# Fitting a two-helix binder to a greasy groove ringed with charge

The target is a four-helix bundle protein from bacteria, and the site on it poses a mixed chemical problem. Trp11, Ile15, Tyr22, Ile33, Val45 and Ala48 offer nonpolar surface, but charged residues sit among them: Asp16 and Glu23 are acidic, while Arg30, Arg41 and Arg42 are basic. A binder has to cover the greasy parts and still give each charge a suitable partner.

Target sequence: MGKSFRELEVWKKSIDLTSLIYELTAEFPRHEIYGLTSQMRRAAVSVASNIAEGSARGTRRDFKQFVKQAEGSNCELQTQLTIANRLQFGDSKKNQAAEILSIQIGKMLSSLSRYLTADIQANRSTPPDRQLTTSN

The binder is a 74-residue minibinder that meets this surface with two helices.

Starting binder sequence: SIEEIKEFIRVMKLQIKDLAEAAEDIKEAAEKGDEEEARKYMKFLKDMIKDAALFAAFWLERLIEELEEEEEES

Modelled complex:
């Protein structure tokens, strides 16, 4: 329950981040729709898609690889938020909110990566987790 | 929640607006006879659609999961 729920939590927050990025970039100059707008939307969607794809994989090692890819997309998005801020594109409050949320997601992804690393090592000699229930 | 559904609809409308604008750029390029530019805009629109559809599907997935969790807990 706790492990699965935590993974769902970071993914749920990545949807919130993506929503905020779409709102922020809708305020960008129209011609940026083929530039920074599309790049930021792609990076945000990639965070969510990598978490989802990793969670569907059959091994913890594969899951960890996708978590690292999500971290990369999240870092790319942070750079793009900094660029947008320097160019004064979009609402500065929305930009700051997105940066804060991206930082929070980054911490959650890092924690998940550390958890998966430890679980892979422990799983070599430890039985499967038995605390999950059918109601969850 | 109803508030989350309203937000989903609002953001979907933003996506649709941007997609429609991108489609007009294809039309304008084609009307000018600029086939290379038209193909460039078509590639961008294809990618925009894929991103928008994936995002929408994920958000709906989250909403559905929240409803299912509420049913199990009640």
């Amino acid at each position: 329950m706790g492990k699965s729920f935590r993974e769902l939590e970071v993914w749920k927050k990545s949807i919130d981040l993506t929503s905020l990025i779409y709102e922020l970039t809708a305020e960008f100059p129209r011609h940026e729709i083929y530039g920074l707008t599309s790049q930021m939307r792609r990076a945000a969607v990639s965070v969510a898609s990598n978490i989802a794809e990793g969670s569907a994989r059959g091994t913890r090692r594969d899951f960890k690889q996708f978590v690292k890819q999500a971290e990369g997309s999240n870092c790319e998005l942070q750079t793009q938020l900094t660029i947008a801020n320097r160019l004064q594109f979009g609402d500065s409050k929305k930009n700051q909110a997105a940066e804060i949320l991206s930082i929070q997601i980054g911490k959650m992804l890092s924690s998940l990566s550390r958890y998966l690393t430890a679980d892979i090592q422990a799983n070599r000699s430890t039985p499967p987790d038995r605390q999950l229930t059918t109601s969850n | 929640s109803i508030e989350e559904i309203k937000e989903f609809i609002r953001v979907m409308k933003l996506q649709i607006k941007d997609l429609a604008e991108a489609a007009e750029d294809i039309k304008e390029a084609a009307e000018k006879g600029d086939e290379e530019e038209a193909r460039k805009y078509m590639k961008f629109l294809k990618d925009m659609i894929k991103d928008a559809a994936l995002f929408a599907a994920f958000w709906l997935e989250r909403l559905i999961e929240e409803l299912e969790e509420e049913e199990e807990e009640s």

Every structure and every outcome described here was computed by a model; none was measured in a laboratory. Each variant was compared with the running best, the design that carried all mutations accepted so far, and replaced it only if it ranked higher.

## Around Tyr34, Ala26 and Asp16

The first variant carried Phe44→Tyr/Asp51→Lys, both in helix 2 of the binder. It was far less likely to bind, by the model, and the running best stayed as it was. Phe44 had rested on the target's Tyr34, and Asp51 had formed a salt bridge with the target's Arg42. The variant's placement was too uncertain to read new contacts. Lysine would set positive charge against Arg42, which probably hurt, but the pair cannot be separated here.

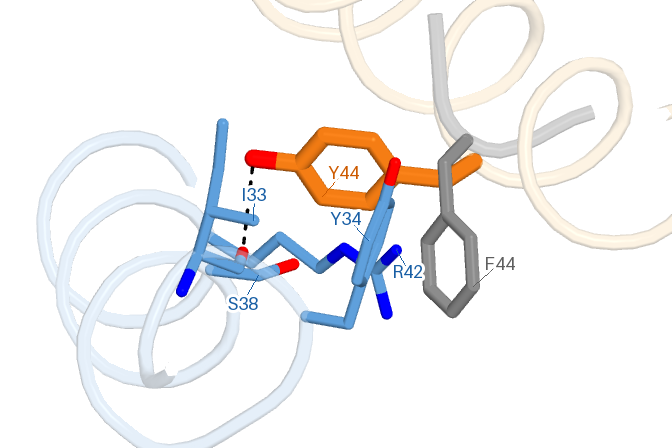
Close-up of Phe44→Tyr, with the old side chain in gray, the new one in orange and target residues Ile33, Tyr34, Ser38 and Arg42 in blue. Only one of the repeated predictions is pictured each time, with dashes for its possible hydrogen bonds; the text goes by what most predictions agree on, which may be fewer bonds.

Next came Leu14→Trp, in helix 1. This variant was computed to be strongly unfavorable and was set aside. Leu14 had lain against Glu23 and Ala26 of the target, and with tryptophan there the model settled on no reliable pose. The likely reason is size: tryptophan is much bulkier than leucine.

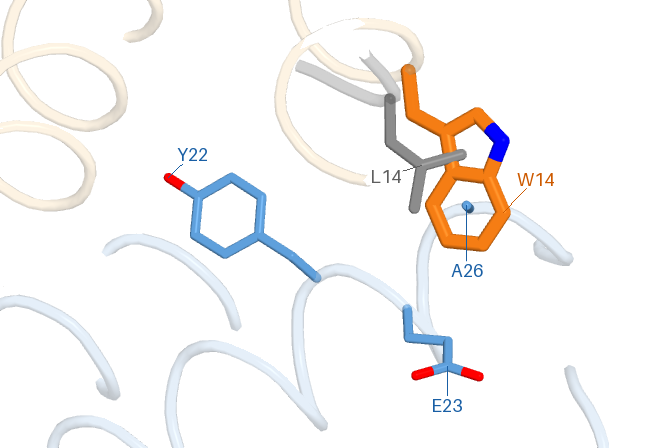
Close-up of Leu14→Trp beside target residues Tyr22, Glu23 and Ala26.

Arg62→Leu changed a residue near the end of helix 2. The variant was far inferior by the score, so arginine was kept. Arg62 had done several jobs at once: it covered the target's Trp11, Lys12 and Ile15, its side chain hydrogen-bonded to the backbone of Lys12, and it paired with Asp16 in a salt bridge. Leucine can supply nonpolar contact but neither charge nor hydrogen bond, which plausibly explains the drop. Its own pose was not dependable.

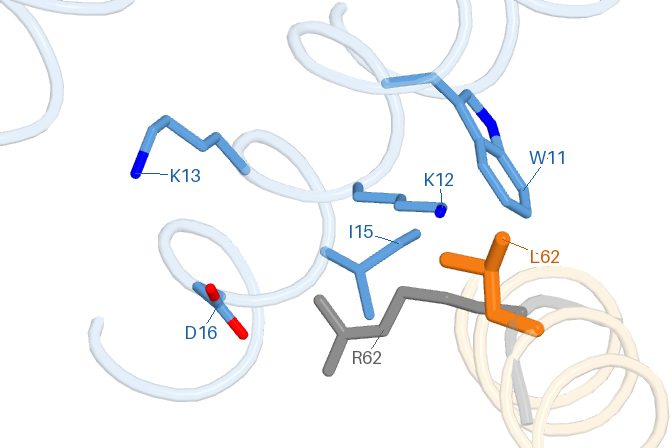
Close-up of Arg62→Leu, the variant laid onto the earlier design's pose, with target residues Trp11, Lys12, Lys13, Ile15 and Asp16.

## Around Ser19, Arg41 and Trp11

Phe55→Leu, in the middle of helix 2, was less likely to bind, by the model, and was not carried forward. Phe55 had touched Thr18, Ser19 and Tyr22 of the target; Leu55 kept Thr18 and Tyr22 but lost Ser19. Elsewhere the binder's Glu7 gained a hydrogen bond to Ser19, and its Val11 moved against Tyr22. These gains evidently did not make up for the smaller side chain, if size was indeed the cause.

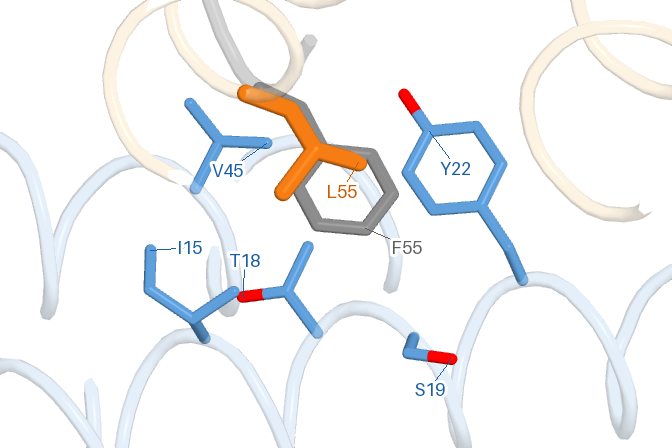
Close-up of Phe55→Leu among target residues Ile15, Thr18, Ser19, Tyr22 and Val45.

With Asp18→Phe, in helix 1, the variant was computed to be far less favorable than the running best, which was retained. Asp18 had touched the target's Ile33 and formed a salt bridge with its Arg41. No trustworthy arrangement emerged for the phenylalanine. Its bulk may have been hard to fit at this position.

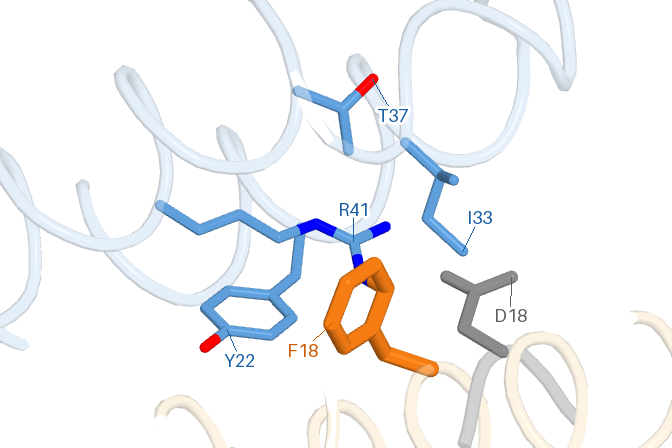
Close-up of Asp18→Phe near target residues Tyr22, Ile33, Thr37 and Arg41.

Arg62→Gln returned to the arginine that faces Asp16. The outcome was again far inferior by the score, and the mutation was dropped. Glutamine is polar and can hydrogen-bond, but it has no charge to pair with the target's Asp16. That missing charge, common to leucine and glutamine, is the simplest inference, although this variant also lacked a pose firm enough to inspect.

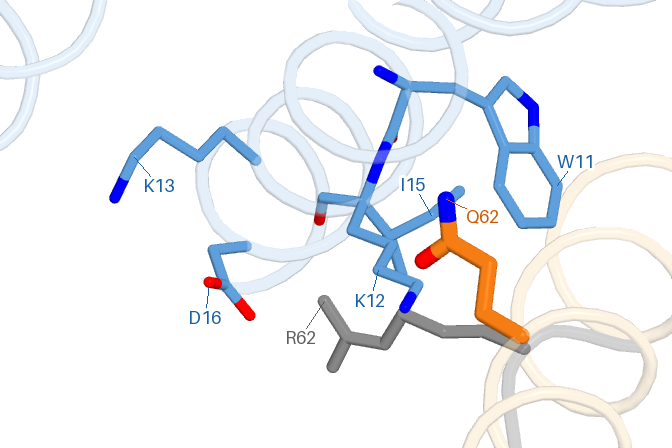
Close-up of Arg62→Gln, the variant laid onto the earlier design's pose, with target residues Trp11, Lys12, Lys13, Ile15 and Asp16.

Glu65→Met lay one helical turn beyond Arg62. This variant was more likely to bind, by the model, and became the running best. Glu65 had made only slight contact with the target's Leu8, whereas Met65 lay against Arg6. A flexible, nonpolar side chain probably made better use of this edge than an acid that was doing little.

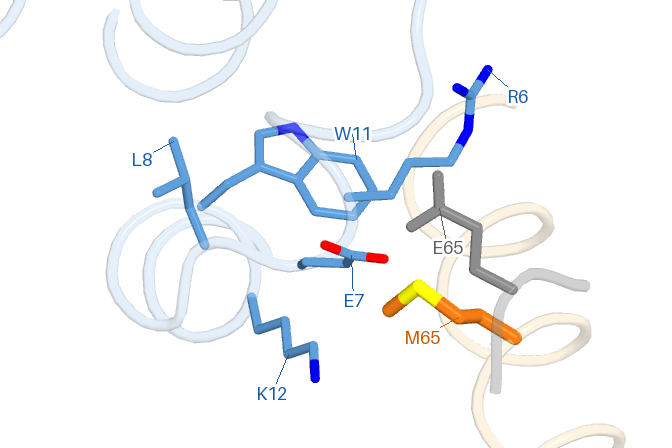
Close-up of Glu65→Met near target residues Arg6, Glu7, Leu8, Trp11 and Lys12.

## Around Tyr34, Glu23 and Ala48

Leu14→His/Asp25→Leu altered two positions in helix 1. Together they were computed to be unfavorable, and neither was kept. His14 still touched the target's Ala26 but no longer Glu23. Leu25 stayed against Tyr34 but gave up the hydrogen bond that Asp25 had made to it. In return, the binder's Ala22 rested on Tyr34 and hydrogen-bonded to it through its backbone, and Asp47 came against Arg42. The lost polar contact at Tyr34 may have mattered, but the two mutations' effects cannot be told apart.

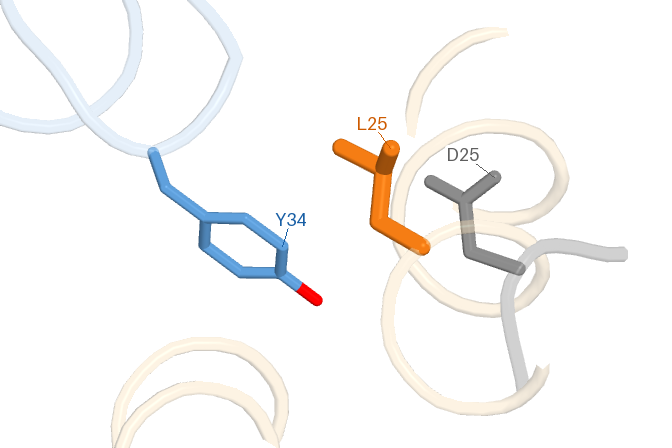
Close-up of Asp25→Leu beside target residue Tyr34.

Glu7→Thr, near the start of helix 1, gave a variant that was inferior by the score, and glutamate stayed. The contacts do not explain this. Glu7 sat close to the target's Glu23, an apparent clash of like charges, and threonine removed it. Thr7 made no lasting contact of its own, while Val11 of the binder gained one with Tyr22.

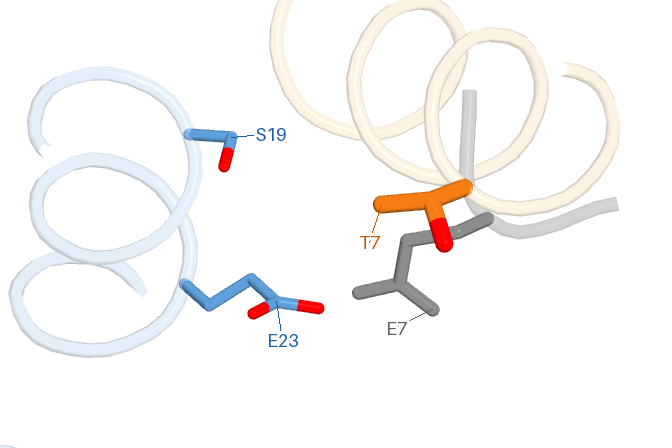
Close-up of Glu7→Thr near target residues Ser19 and Glu23.

Phe58→Ser struck the nonpolar center of helix 2. The variant was far less likely to bind, by the model, and was rejected. Phe58 had covered Trp11, Ile15, Ala48, Ser49 and Ala52 of the target; Ser58 kept only a faint touch on Trp11. A small polar side chain probably left that greasy surface uncovered.

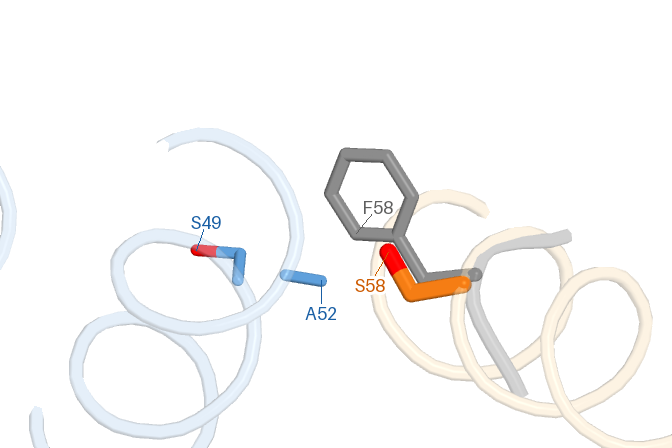
Close-up of Phe58→Ser, the old binder laid onto the new pose, with target residues Ser49 and Ala52.

## Around Tyr22, Arg42 and Ile33

Gln15→Lys/Tyr41→Met changed one residue on each helix. The pair was computed to be strongly unfavorable, so the running best did not change. Gln15 had lain against the target's Tyr22, and Tyr41 against its Tyr34. The new side chains could not be placed with confidence, leaving it open which mutation did the harm, or why.

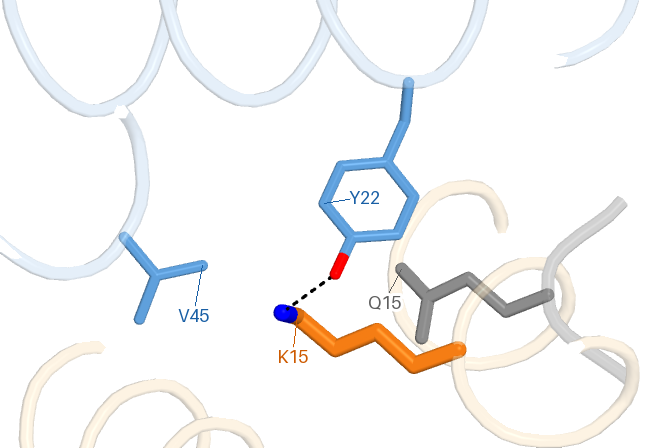
Close-up of Gln15→Lys near target residues Tyr22 and Val45.

Asp51→Gly tested the partner of Arg42 by itself. It came out far inferior by the score and went no further. Asp51 had both touched Arg42 and formed a salt bridge with it; Gly51 merely grazed Tyr22 and Val45. Loss of the negative charge opposite arginine is the likely reason, and it fits the earlier poor showing of the variant with lysine here.

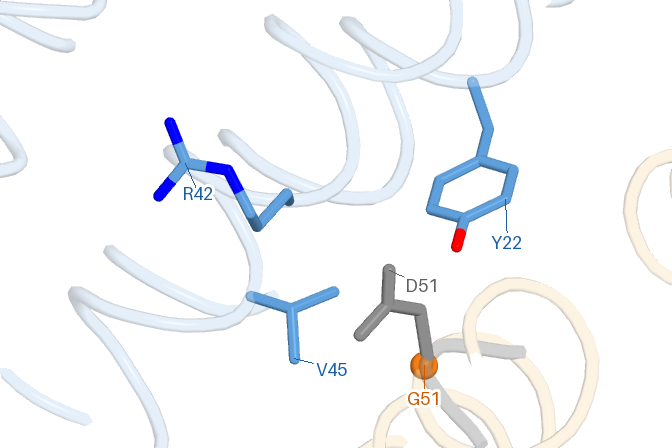
Close-up of Asp51→Gly among target residues Tyr22, Arg42 and Val45.

Asp18→Pro revisited the residue facing Arg41. The variant was superior by the score and became the new running best, now with Met65 and Pro18. The contacts do not account for the gain. The salt bridge to Arg41 disappeared, and Pro18 only brushed Ile33 and Arg41. Val11 of the binder exchanged Glu23 for Ser19, Leu14 reached Tyr22, Ala22 settled against Tyr34, and Met48 let go of Ile33. At the least, the salt bridge to Arg41 seems dispensable.

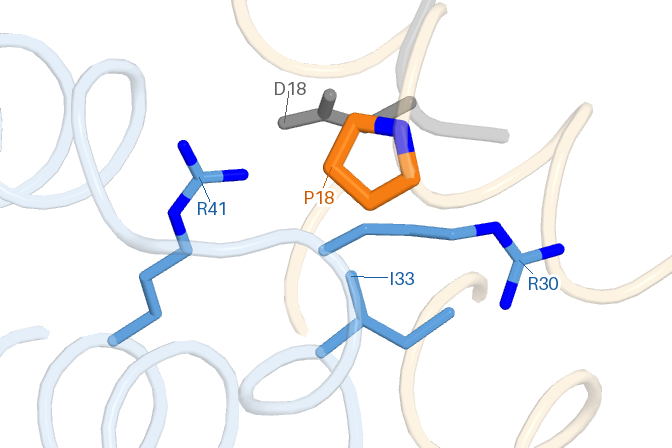
Close-up of Asp18→Pro near target residues Arg30, Ile33 and Arg41.

Ala22→Lys enlarged a small residue in helix 1. This variant was far less likely to bind, by the model, and alanine was retained. Ala22 had nestled against the target's Tyr34. A long, charged side chain may simply have been too large for that close approach, though its predicted position was too unsure to confirm this.

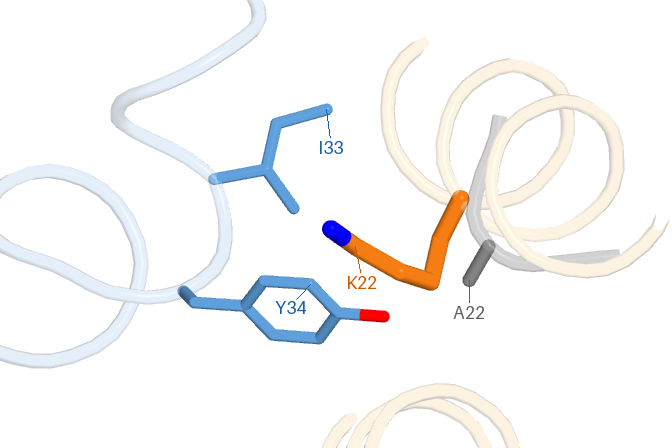
Close-up of Ala22→Lys beside target residues Ile33 and Tyr34.

## Around Tyr34, Trp11 and Glu23

Phe44→Leu/Ala52→Val, both in helix 2, was computed to be about as favorable as the running best, which was left in place. Leu44 kept its contact with the target's Tyr34, and Val52 met Tyr22 more fully than alanine had. Met48 regained Ile33, but Val11 lost Ser19, and Leu14 lost both Tyr22 and Glu23. Gains and losses may have roughly cancelled.

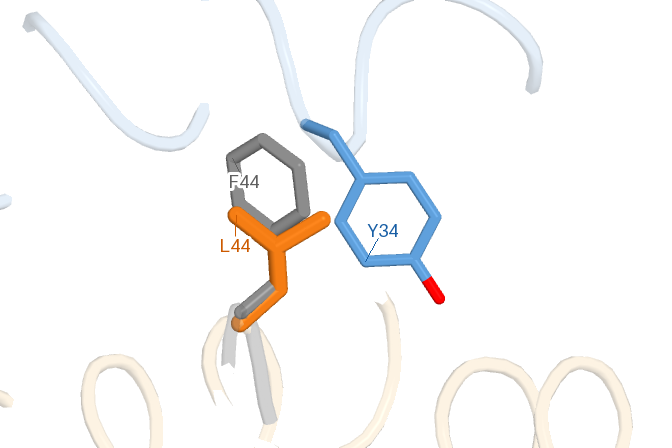
Close-up of Phe44→Leu beside target residue Tyr34.

Asp25→Glu/Phe58→Met combined a longer acid in helix 1 with a more flexible nonpolar residue in helix 2. The pair was more likely to bind, by the model, and was carried forward. Asp25 had bonded to the target's Arg30 and Tyr34, while Glu25 only skimmed Tyr34. Glu21 now formed a salt bridge with Arg30, and Ala22 hydrogen-bonded to Tyr34 through its backbone. Met58 kept Trp11, Ile15, Ala48 and Ser49, losing only Ala52. The contacts shifted without showing which mutation helped.

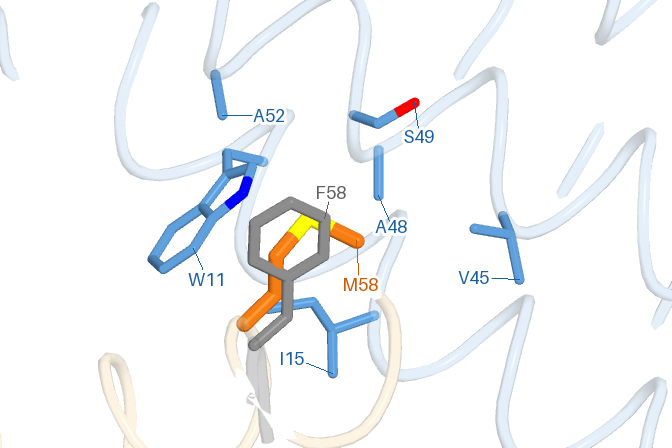
Close-up of Phe58→Met among target residues Trp11, Ile15, Val45, Ala48, Ser49 and Ala52.

Arg10→Lys/Lys40→Leu was the last variant. It was far inferior by the score and was discarded. Arg10 had formed a salt bridge with the target's Glu23; Lys40 had held no steady contact. Lysine keeps the positive charge, so charge alone does not explain the fall, and without a reliable pose the two mutations cannot be disentangled.

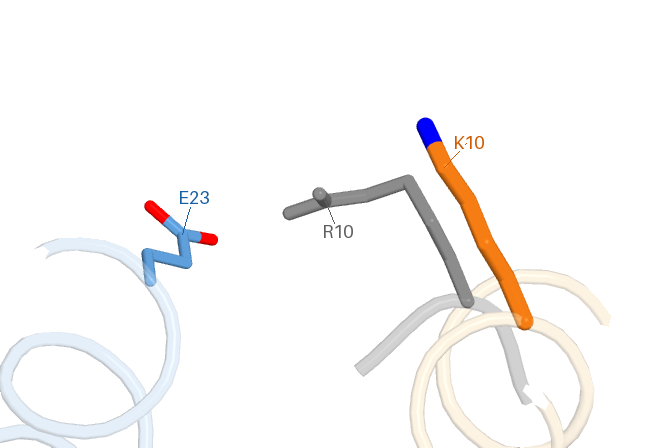
Close-up of Arg10→Lys, the variant laid onto the earlier design's pose, with target residue Glu23.

The overall best was therefore the running best with Glu65→Met, Asp18→Pro and Asp25→Glu/Phe58→Met. By the score it was far superior to the starting design. In its predicted complex, Met65 lay against the target's Leu8 and Trp11.

Final binder sequence: SIEEIKEFIRVMKLQIKPLAEAAEEIKEAAEKGDEEEARKYMKFLKDMIKDAALFAAMWLERLIMELEEEEEES

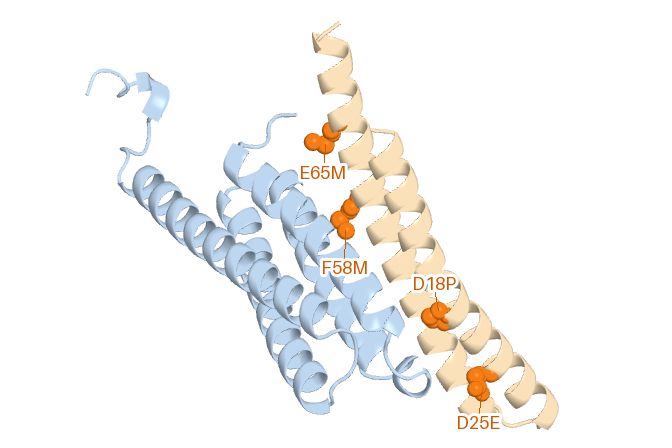
The whole final complex, with the target in pale blue, the binder in pale orange and the side chains that differ from the start as orange spheres.

## What this target wants from a binder

The predictions favor a binder whose second helix carries most of the tested interface. Position 62 wants arginine, which can answer Asp16 and also cover Trp11; neither leucine nor glutamine sufficed. Position 51 wants an acid opposite Arg42, and glycine was a poor substitute. Between them, position 58 needs a large nonpolar side chain over Trp11, Ile15 and Ala48. Phenylalanine and methionine both served, and serine did not. Phenylalanine is preferred over leucine at 55, and methionine over glutamate at 65. Position 44 seems more tolerant, since leucine held Tyr34 too, though it was tried only alongside another mutation.

On the first helix, the predictions favor leucine at 14 rather than tryptophan, with histidine doubtful because it came paired. They favor a small residue at 22, against Tyr34, and glutamate at 7, for reasons the contacts do not reveal. At 18 they favor proline over aspartate and disfavor phenylalanine. At 25 the case for glutamate is unproven, because it arrived with Met58. Arg10, Gln15 and Tyr41 are best left alone until each is tested singly.

What to avoid, then, is bulk at 14, 18 and 22, a small polar residue at 58, and the loss of charge at 51 or 62. A salt bridge is not valuable everywhere, however: the one to Arg41 was given up in a variant that ranked higher.